The target is a GAF domain-containing protein from Balneolales.

Target sequence: MSKTEIQAGSKLLKHIRKIVKDVDKDRDQKLQLICQHLADKIDVFDWVGFYLVDPEAEDELVLGPYVGEETDHTRISFGEGVCGQAAETNETFVVQDVSEEDNYLACSIHVKAEIVVPVKKDGEFVAELDIDSHTKDSLTEGHQKMLEEVCDMISPLF

Starting minibinder sequence: QNFVSVEELFDLLLNFVENEDDDEGDNLLFSRLEQYAREVGNPNAEEAVVDFMSENPVDLLRKALPGDSDEVDEDAVEDFLSEFIAYLAQ

Folding the sequences together gives this model.
């Protein structure tokens, strides 16, 4: 990692912390701003969105705030696709080439890579951050570490 | 006399934690960390600072600005600085 990358990642996390602490915004407003900021600051993040556990059907995810192209995947079952696997295992999934993934739900023909990061509250899966890239092999370990911190920062919102 | 004190590094680290968009302050922090590393005799000061900071900025921000607090946890900043100084002695 370079000094420039360290500074940029730190600025991004500080900005997201400011969003989280804003007493004048509700959860979904904060999640929307976080999606927008990630998409604005990281060129390879072409779709950024949250899927939330349905409180009335705990094995299903409902599309929350997002930035990017519309998707038909407004509801995803646990175990279905990369998002459903992340929900079922409560673990981060990084797919650098979706064409090699058998259990992939296509949001768009342009999507080439995907990362899904769980939001955990007291160890329980409550939501996930889903990010698609139009560029294969574009999702770095630095991205994963930063996104996992973002998901840790927002967990109290749930 | 030592031109970079531990107290100056602490103040610069507080600024790094507290300020979202202060490129000048961030650049000064890195410069002073490198100078401190050179003054204690670390042969690869610039690389040592980058290596240490690459592993730890997420952990520093998480520990120093916990939860809903508006106040920086200065003990976390002191611990980070102590870890840096110990890292340089290896």
């Amino acid at each position: 990692m370079s000094k420039t990358e360290i500074q940029a990642g730190s600025k991004l996390l500080k900005h997201i912390r400011k969003i989280v602490k804003d007493v004048d915004k509700d959860r979904d407003q904060k999640l929307q701003l976080i999606c927008q900021h990630l998409a604005d600051k990281i060129d390879v993040f072409d779709w950024v969105g949250f899927y939330l556990v349905d409180p009335e059907a705990e094995d299903e995810l409902v599309l929350g705030p997002y930035v990017g192209e519309e998707t038909d995947h407004t509801r995803i079952s646990f175990g279905e696709g990369v998002c459903g696997q992340a929900a079922e295992t409560n673990e981060t999934f990084v797919v650098q080439d979706v064409s090699e993934e058998d259990n992939y739900l296509a949001c768009s023909i342009h999507v080439k890579a995907e990362i899904v990061v769980p939001v955990k509250k007291d160890g329980e899966f409550v939501a996930e951050l889903d990010i698609d890239s139009h560029t294969k092999d574009s999702l770095t370990e630095g991205h994963q570490k930063m996104l996992e911190e973002v998901c840790d920062m927002i967990s109290p919102l749930f | 006399q030592n031109f970079v004190s531990v107290e100056e590094l602490f103040d610069l680290l507080l600024n790094f934690v507290e300020n979202e968009d202060d490129d000048e302050g961030d650049n000064l922090l890195f410069s002073r960390l490198e100078q401190y590393a050179r003054e204690v005799g670390n042969p690869n000061a610039e690389e040592a600072v980058v290596d240490f900071m690459s592993e730890n900025p997420v952990d520093l921000l998480r520990k120093a600005l916990p939860g809903d607090s508006d106040e920086v946890d200065e003990d976390a900043v002191e611990d980070f600085l102590s870890e840096f100084i110990a890292y340089l002695a290896q």

The structures here are computed, so every effect on binding is a prediction rather than a measurement.

Round 1 makes D26E+E55R in the binder, and the result is predicted to bind worse. In the starting design, D26 on helix 2 rests against target Q7, while E55 on helix 3 makes a backbone hydrogen bond with target K145. The mutant cannot be placed reliably on the target, so its contacts are unknown. An arginine near that lysine could be repelled, but the two mutations cannot be judged separately. The starting design remains the parent sequence, the best so far and the basis for the next round.

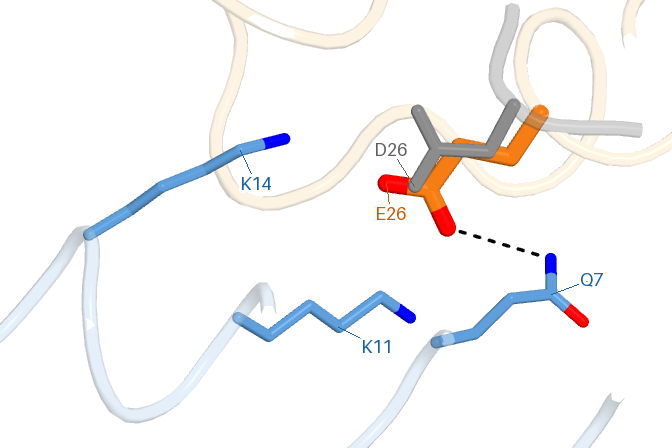
D26E beside target Q7, K11 and K14, with the old side chain in gray, the new one in orange and target residues in blue. Here and below, any dashes link polar atoms that lie close in one sampled model; the text follows the consensus of the predictions, so the two can differ.

In round 2, G67M+F84L makes the modelled interaction much stronger. Binder G67, in a loop, only grazes target R17 and K21. Methionine lies against both, reaches target V20 and M153, and adds a backbone hydrogen bond with K21. Its flexible, nonpolar side chain suits this patch, since even arginine and lysine have greasy stems beneath their charged tips. Position 84, on binder helix 4, has no lasting target contact before or after. That makes M67 the likelier contributor, though it is not tested alone. Both mutations join the parent sequence.

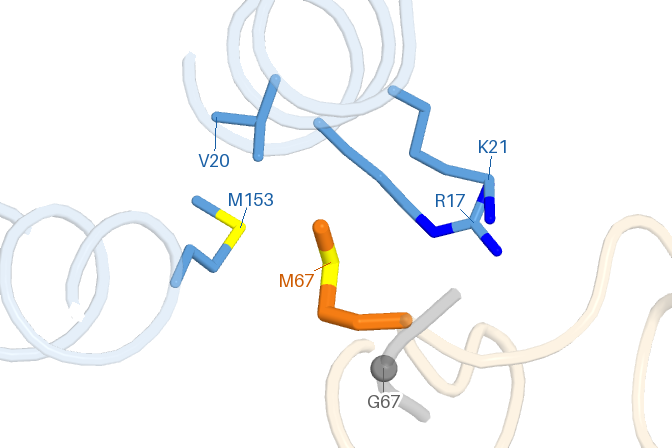
G67M with target R17, V20, K21 and M153.

Round 3 tries D26Q+L65D, and the predicted effect is strongly negative. In the parent sequence, D26 touches target Q7, and loop residue L65 leans on target K14 and R17, with a backbone hydrogen bond to the latter. No trustworthy bound arrangement emerges for the mutant. Aspartate might look attractive beside those positive residues, but charge matching does not anticipate this result, and either mutation could be responsible. Neither is kept.

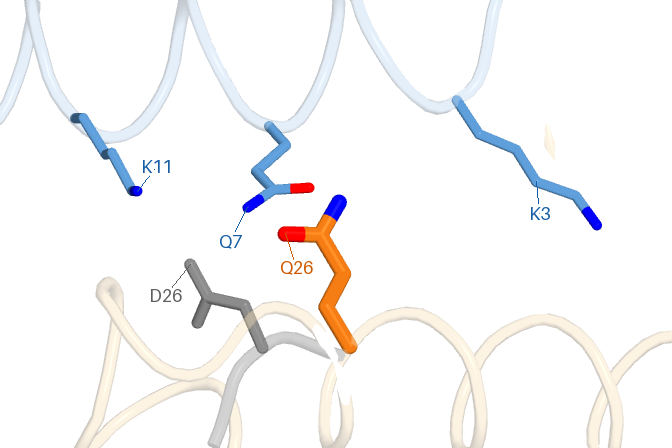
D26Q with target K3, Q7 and K11.

With P57Y in round 4, the design is predicted to bind far better. The proline, on binder helix 3, makes only glancing contact with target I6 and S10. Tyrosine spreads across target M1, I6, G9 and S10. Because glycine has no side chain, G9 plausibly leaves room for a broad ring to settle against the target helix. Replacing proline may also favor the binder's own helix. This mutation acts alone, so it earns the credit, and Y57 enters the parent sequence.

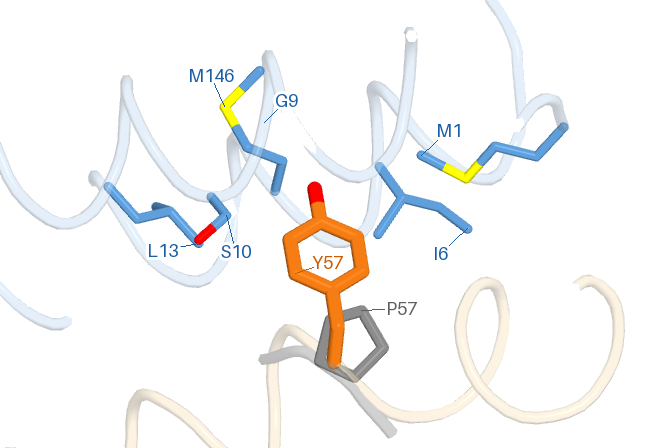
P57Y with target M1, I6, G9, S10, L13 and M146.

Round 5's D70T is predicted to be harmless, though no help. Binder loop residue D70 forms a salt bridge with target K21, whereas threonine holds no consistent contact. Exposed salt bridges often contribute little because water competes for both charges, which may be the case here. The parent sequence keeps D70.

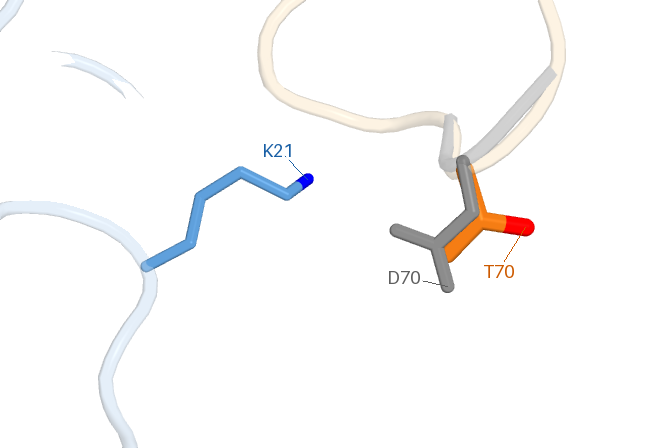
D70T with target K21.

L65S, in round 6, leaves the modelled interaction about as strong as before. Serine preserves both the contact and the backbone hydrogen bond with target R17, although binder L61 loses touch with target K14. This loop position seems to work largely through its backbone, with little need for leucine's bulk. The mutation is not carried forward.

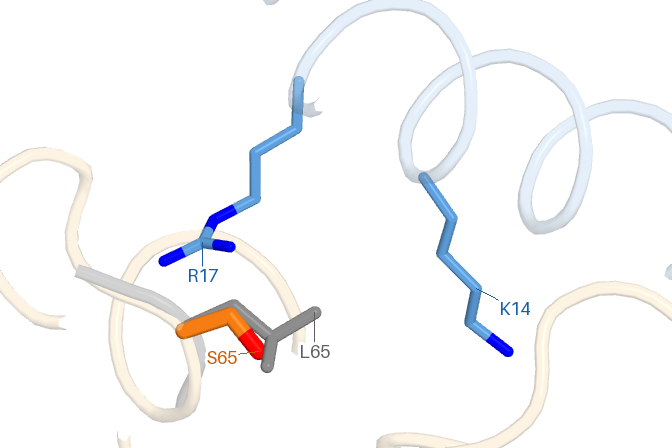
L65S with target K14 and R17.

Round 7 introduces S54A on binder helix 3, with a neutral predicted effect. Serine touches target M1, and alanine touches both M1 and I6. Meanwhile, binder Y57 loses its contact with M1, and binder E55 loses its backbone hydrogen bond to target K145. The small nonpolar gain may offset those losses, or all may be minor. S54 stays.

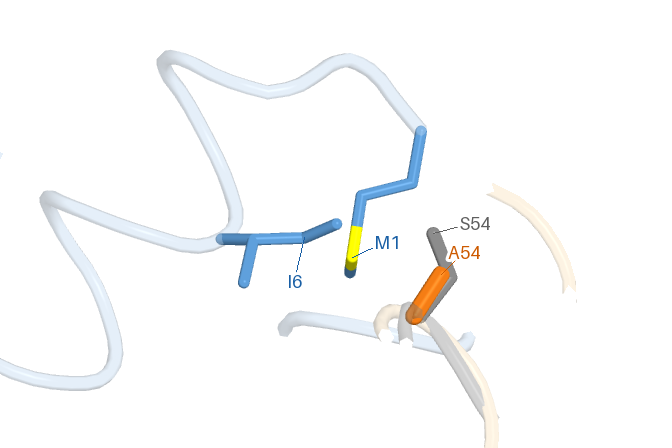
S54A with target M1 and I6.

In round 8, V58W weakens the modelled interaction. Valine on binder helix 3 nestles among target L13, K145 and E149. Tryptophan keeps the latter two but loses the hydrophobic L13. The binder's E55 hydrogen bond and Y57 contact with target M1 also disappear, but those same losses came without a net penalty in round 7. The likelier problem is a ring too bulky to sit where valine does, and the parent sequence retains V58.

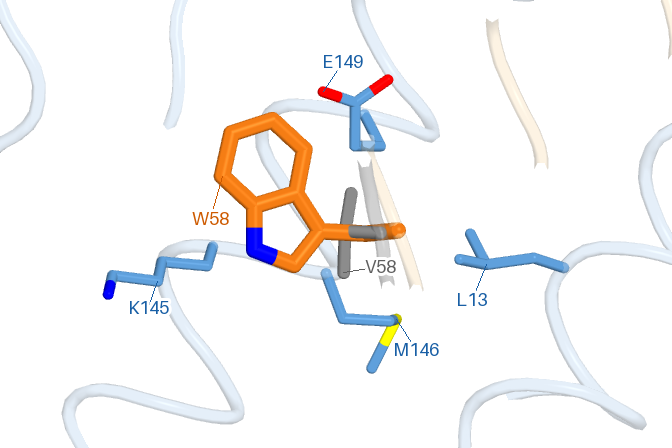
V58W with target L13, K145, M146 and E149.

Round 9 pairs V17R+D26S and is predicted to be harmful. Position 17, on binder helix 1, only brushes target K14 in either form, while S26 keeps the contact with target Q7 and adds a hydrogen bond. Elsewhere, binder E20 loses its contact with target K14 and its hydrogen bond to H15, and binder D21 loses its salt bridge to target K11. New contacts, from binder E20 to target K18 and binder M53 to target I6, apparently do not compensate. Arginine may unsettle the acidic loop beside this lysine-rich surface, though its role is not isolated. Both mutations are dropped.

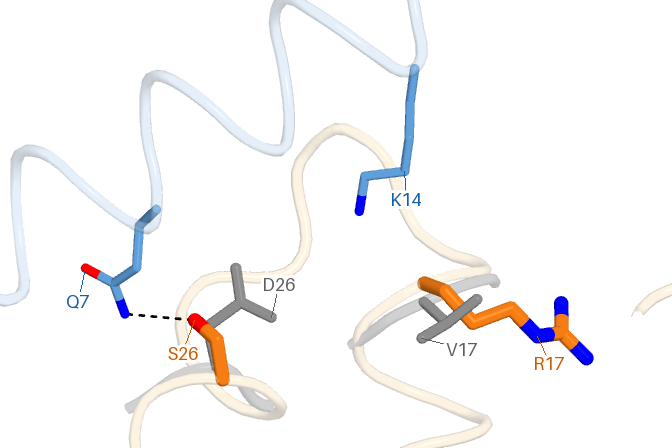
V17R+D26S with target Q7 and K14.

A48D+M67L, in round 10, is predicted to bind about as well as the parent sequence. Position 48, on binder helix 3, makes no sustained target contact either way. Leucine at 67 retains the contact with target M153 and the backbone hydrogen bond to K21, but gives up methionine's wider fit against R17, V20 and K21. The retained interactions may be the important ones, assuming A48D is not masking a cost. The parent sequence is unchanged.

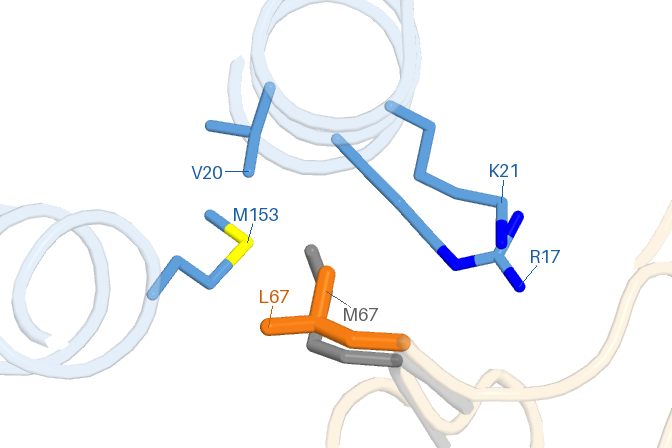
M67L with target R17, V20, K21 and M153.

Round 11 brings N27D, and predicted binding holds steady. Asparagine and aspartate have similar shapes, and each hydrogen bonds to target Q7 from binder helix 2. Either can accept a bond from glutamine's amide, so the added charge seems to offer nothing extra. N27 remains.

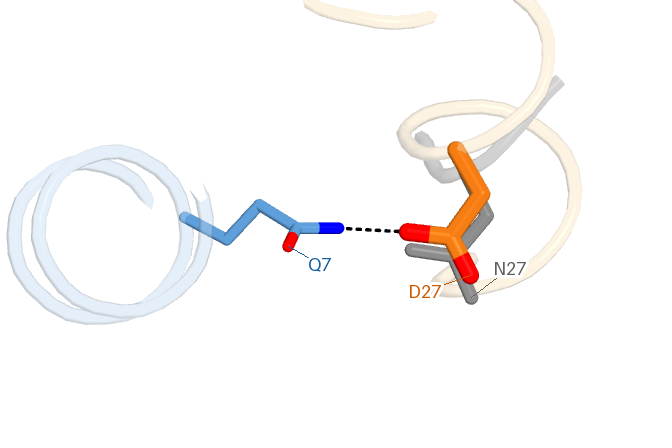
N27D with target Q7.

For V58I in round 12, the predicted effect is negligible. Isoleucine keeps valine's contacts with target L13, K145 and E149 and extends to M146. However, binder E20 and L61 lose contact with target K14, and binder E55 loses its backbone bond to K145. Compared with tryptophan, this suggests that the site accommodates a modest branched side chain that still reaches L13. Valine stays in the parent sequence.

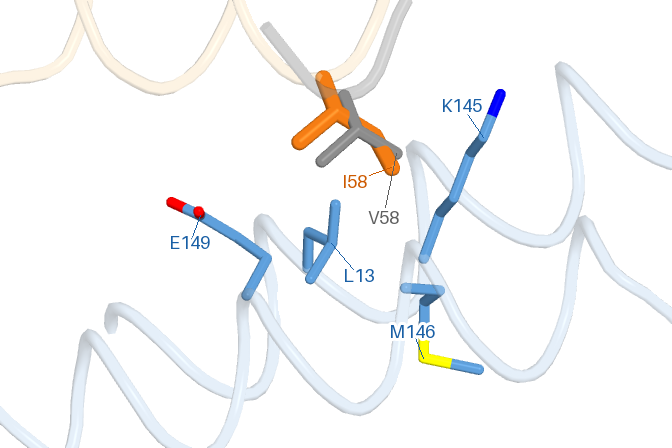
V58I with target L13, K145, M146 and E149.

Round 13 tests V72I, which is predicted to be harmless. Neither side chain engages the target consistently from this binder loop position, so the extra carbon has no evident partner. It is not adopted.

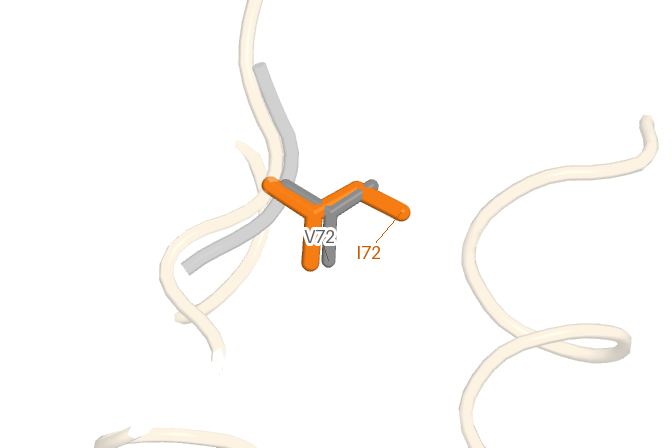
V72I, with no target residue near enough to show.

In round 14, the F16D+E20D design is predicted to bind worse. On binder helix 1, aspartate keeps F16's backbone hydrogen bond to target K14 but loses its contact with S10. In the adjoining loop, the shorter D20 still forms a salt bridge with target K18 and lies against it, but lacks E20's contacts with K14 and H15. Binder D21 also loses its bridge to target K11, and binder L61 its contact with K14. Removing the ring and shortening the loop side chain could both matter, and neither mutation is retained.

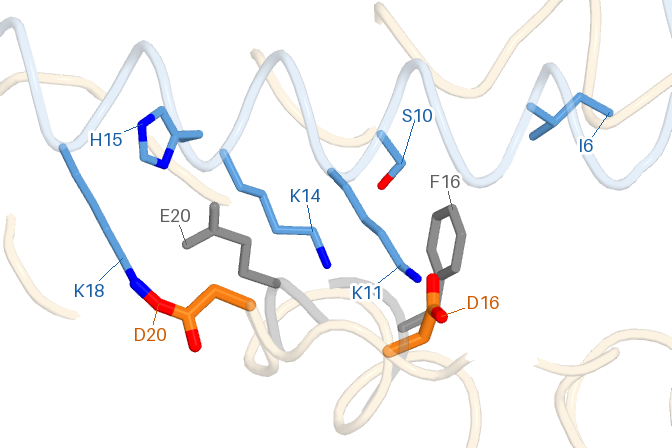
F16D+E20D with target I6, S10, K11, K14, H15 and K18.

N19H+D21Q makes little difference to predicted binding in round 15. Histidine preserves this binder loop's backbone hydrogen bond to target K14, as might be expected for a main-chain interaction. Glutamine trades D21's salt bridge with target K11 for an uncharged contact. Binder D23 also pairs with K11, which may cushion the change. The parent sequence stands.

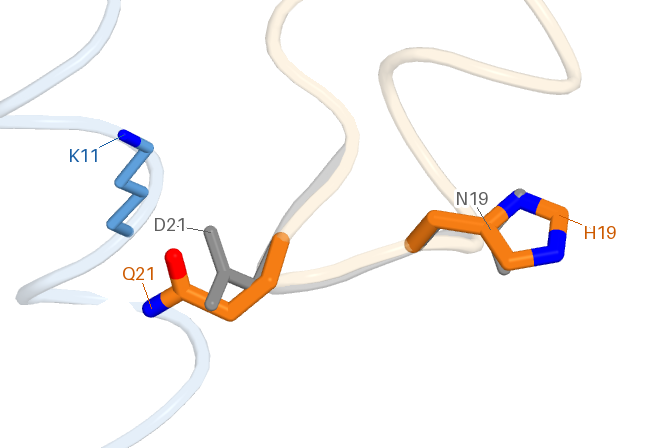
N19H+D21Q with target K11.

Round 16 makes D21E, and the modelled interaction is essentially as strong as before. Despite keeping the charge, glutamate only skims target K11, and binder E55's backbone bond to target K145 is lost too. Together with the previous round, this suggests that the D21 salt bridge is dispensable. With no gain, D21 stays.

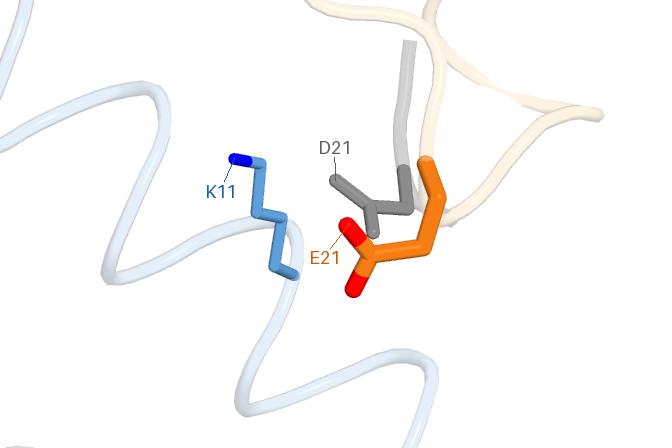
D21E with target K11.

The predicted effect of E20K+D70S in round 17 is neutral. Lysine gives up E20's salt bridge to target K18 and contact with K14, yet still touches and hydrogen bonds to H15. Serine at 70 scarcely reaches target K21, and binder L61 slips away from K14. Tolerating even a charge reversal suggests that these salt bridges matter little. The H15 bond, which vanished in rounds 9 and 14, may matter more. Neither mutation is taken forward.

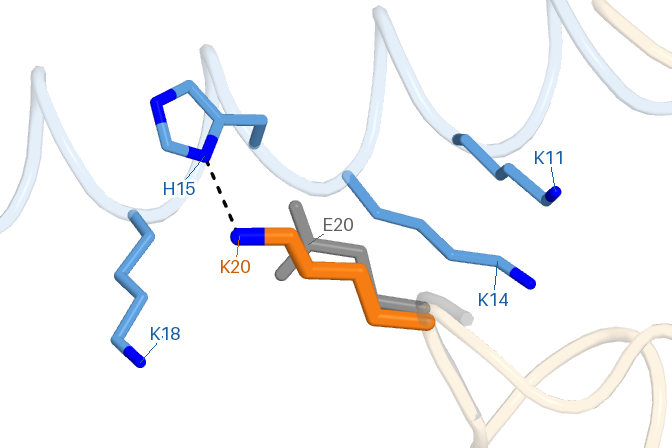
E20K with target K11, K14, H15 and K18.

Round 18 combines L61K+R62I on binder helix 3, and the modelled interaction gets much weaker. Leucine lies against target S10, L13 and K14. Lysine keeps S10 and L13 and adds a hydrogen bond to S10, but brings a charge beside the nonpolar L13. Isoleucine at 62 still touches target E149, without arginine's complementary charge. Elsewhere, binder F16 loses its backbone bond to target K14 while binder E18 gains one, and binder E20 leaves target H15 to lean on K18. Partly burying a lysine is a plausible cost, but R62I could share the blame. The pair is discarded.

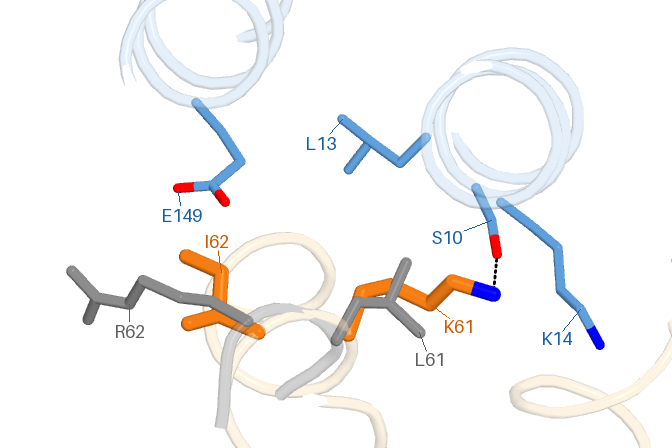
L61K+R62I with target S10, L13, K14 and E149.

The best design overall carries P57Y+G67M+F84L. It is predicted to bind far better than the starting design, with a confidently modelled interface.

Final sequence: QNFVSVEELFDLLLNFVENEDDDEGDNLLFSRLEQYAREVGNPNAEEAVVDFMSENYVDLLRKALPMDSDEVDEDAVEDFLSELIAYLAQ

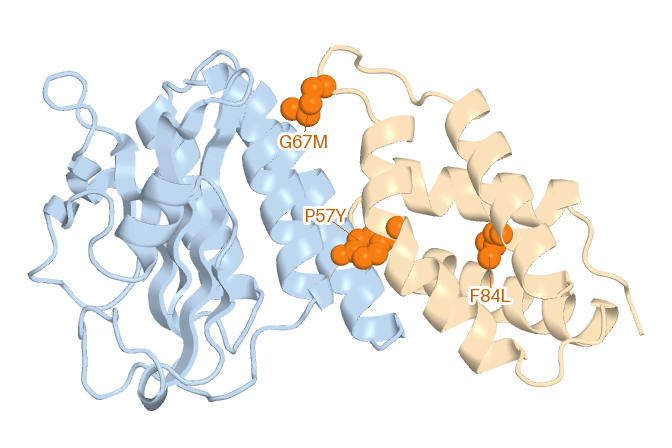
The final complex, with the target in pale blue, the binder in pale orange and the P57Y+G67M+F84L side chains as orange spheres.

Against this target, the predictions favor well-fitted nonpolar contact. The clearest preference is for tyrosine at binder position 57, covering target M1, I6, G9 and S10. At 67, they favor methionine or leucine reaching target M153, with a backbone bond to K21, although that gain is never separated from F84L. Position 58 suits valine or isoleucine against target L13, while tryptophan is best avoided.

Paired mutations give more tentative guidance: keep binder F16, L61 and R62, preserve the hydrogen bond from position 20 to target H15, and be cautious about replacing D26, since every pair that does so is predicted to bind worse. The salt bridges from binder positions 20, 21 and 70 appear individually expendable. Even on this lysine-rich surface, the predictions favor a close fit more than matching every charge.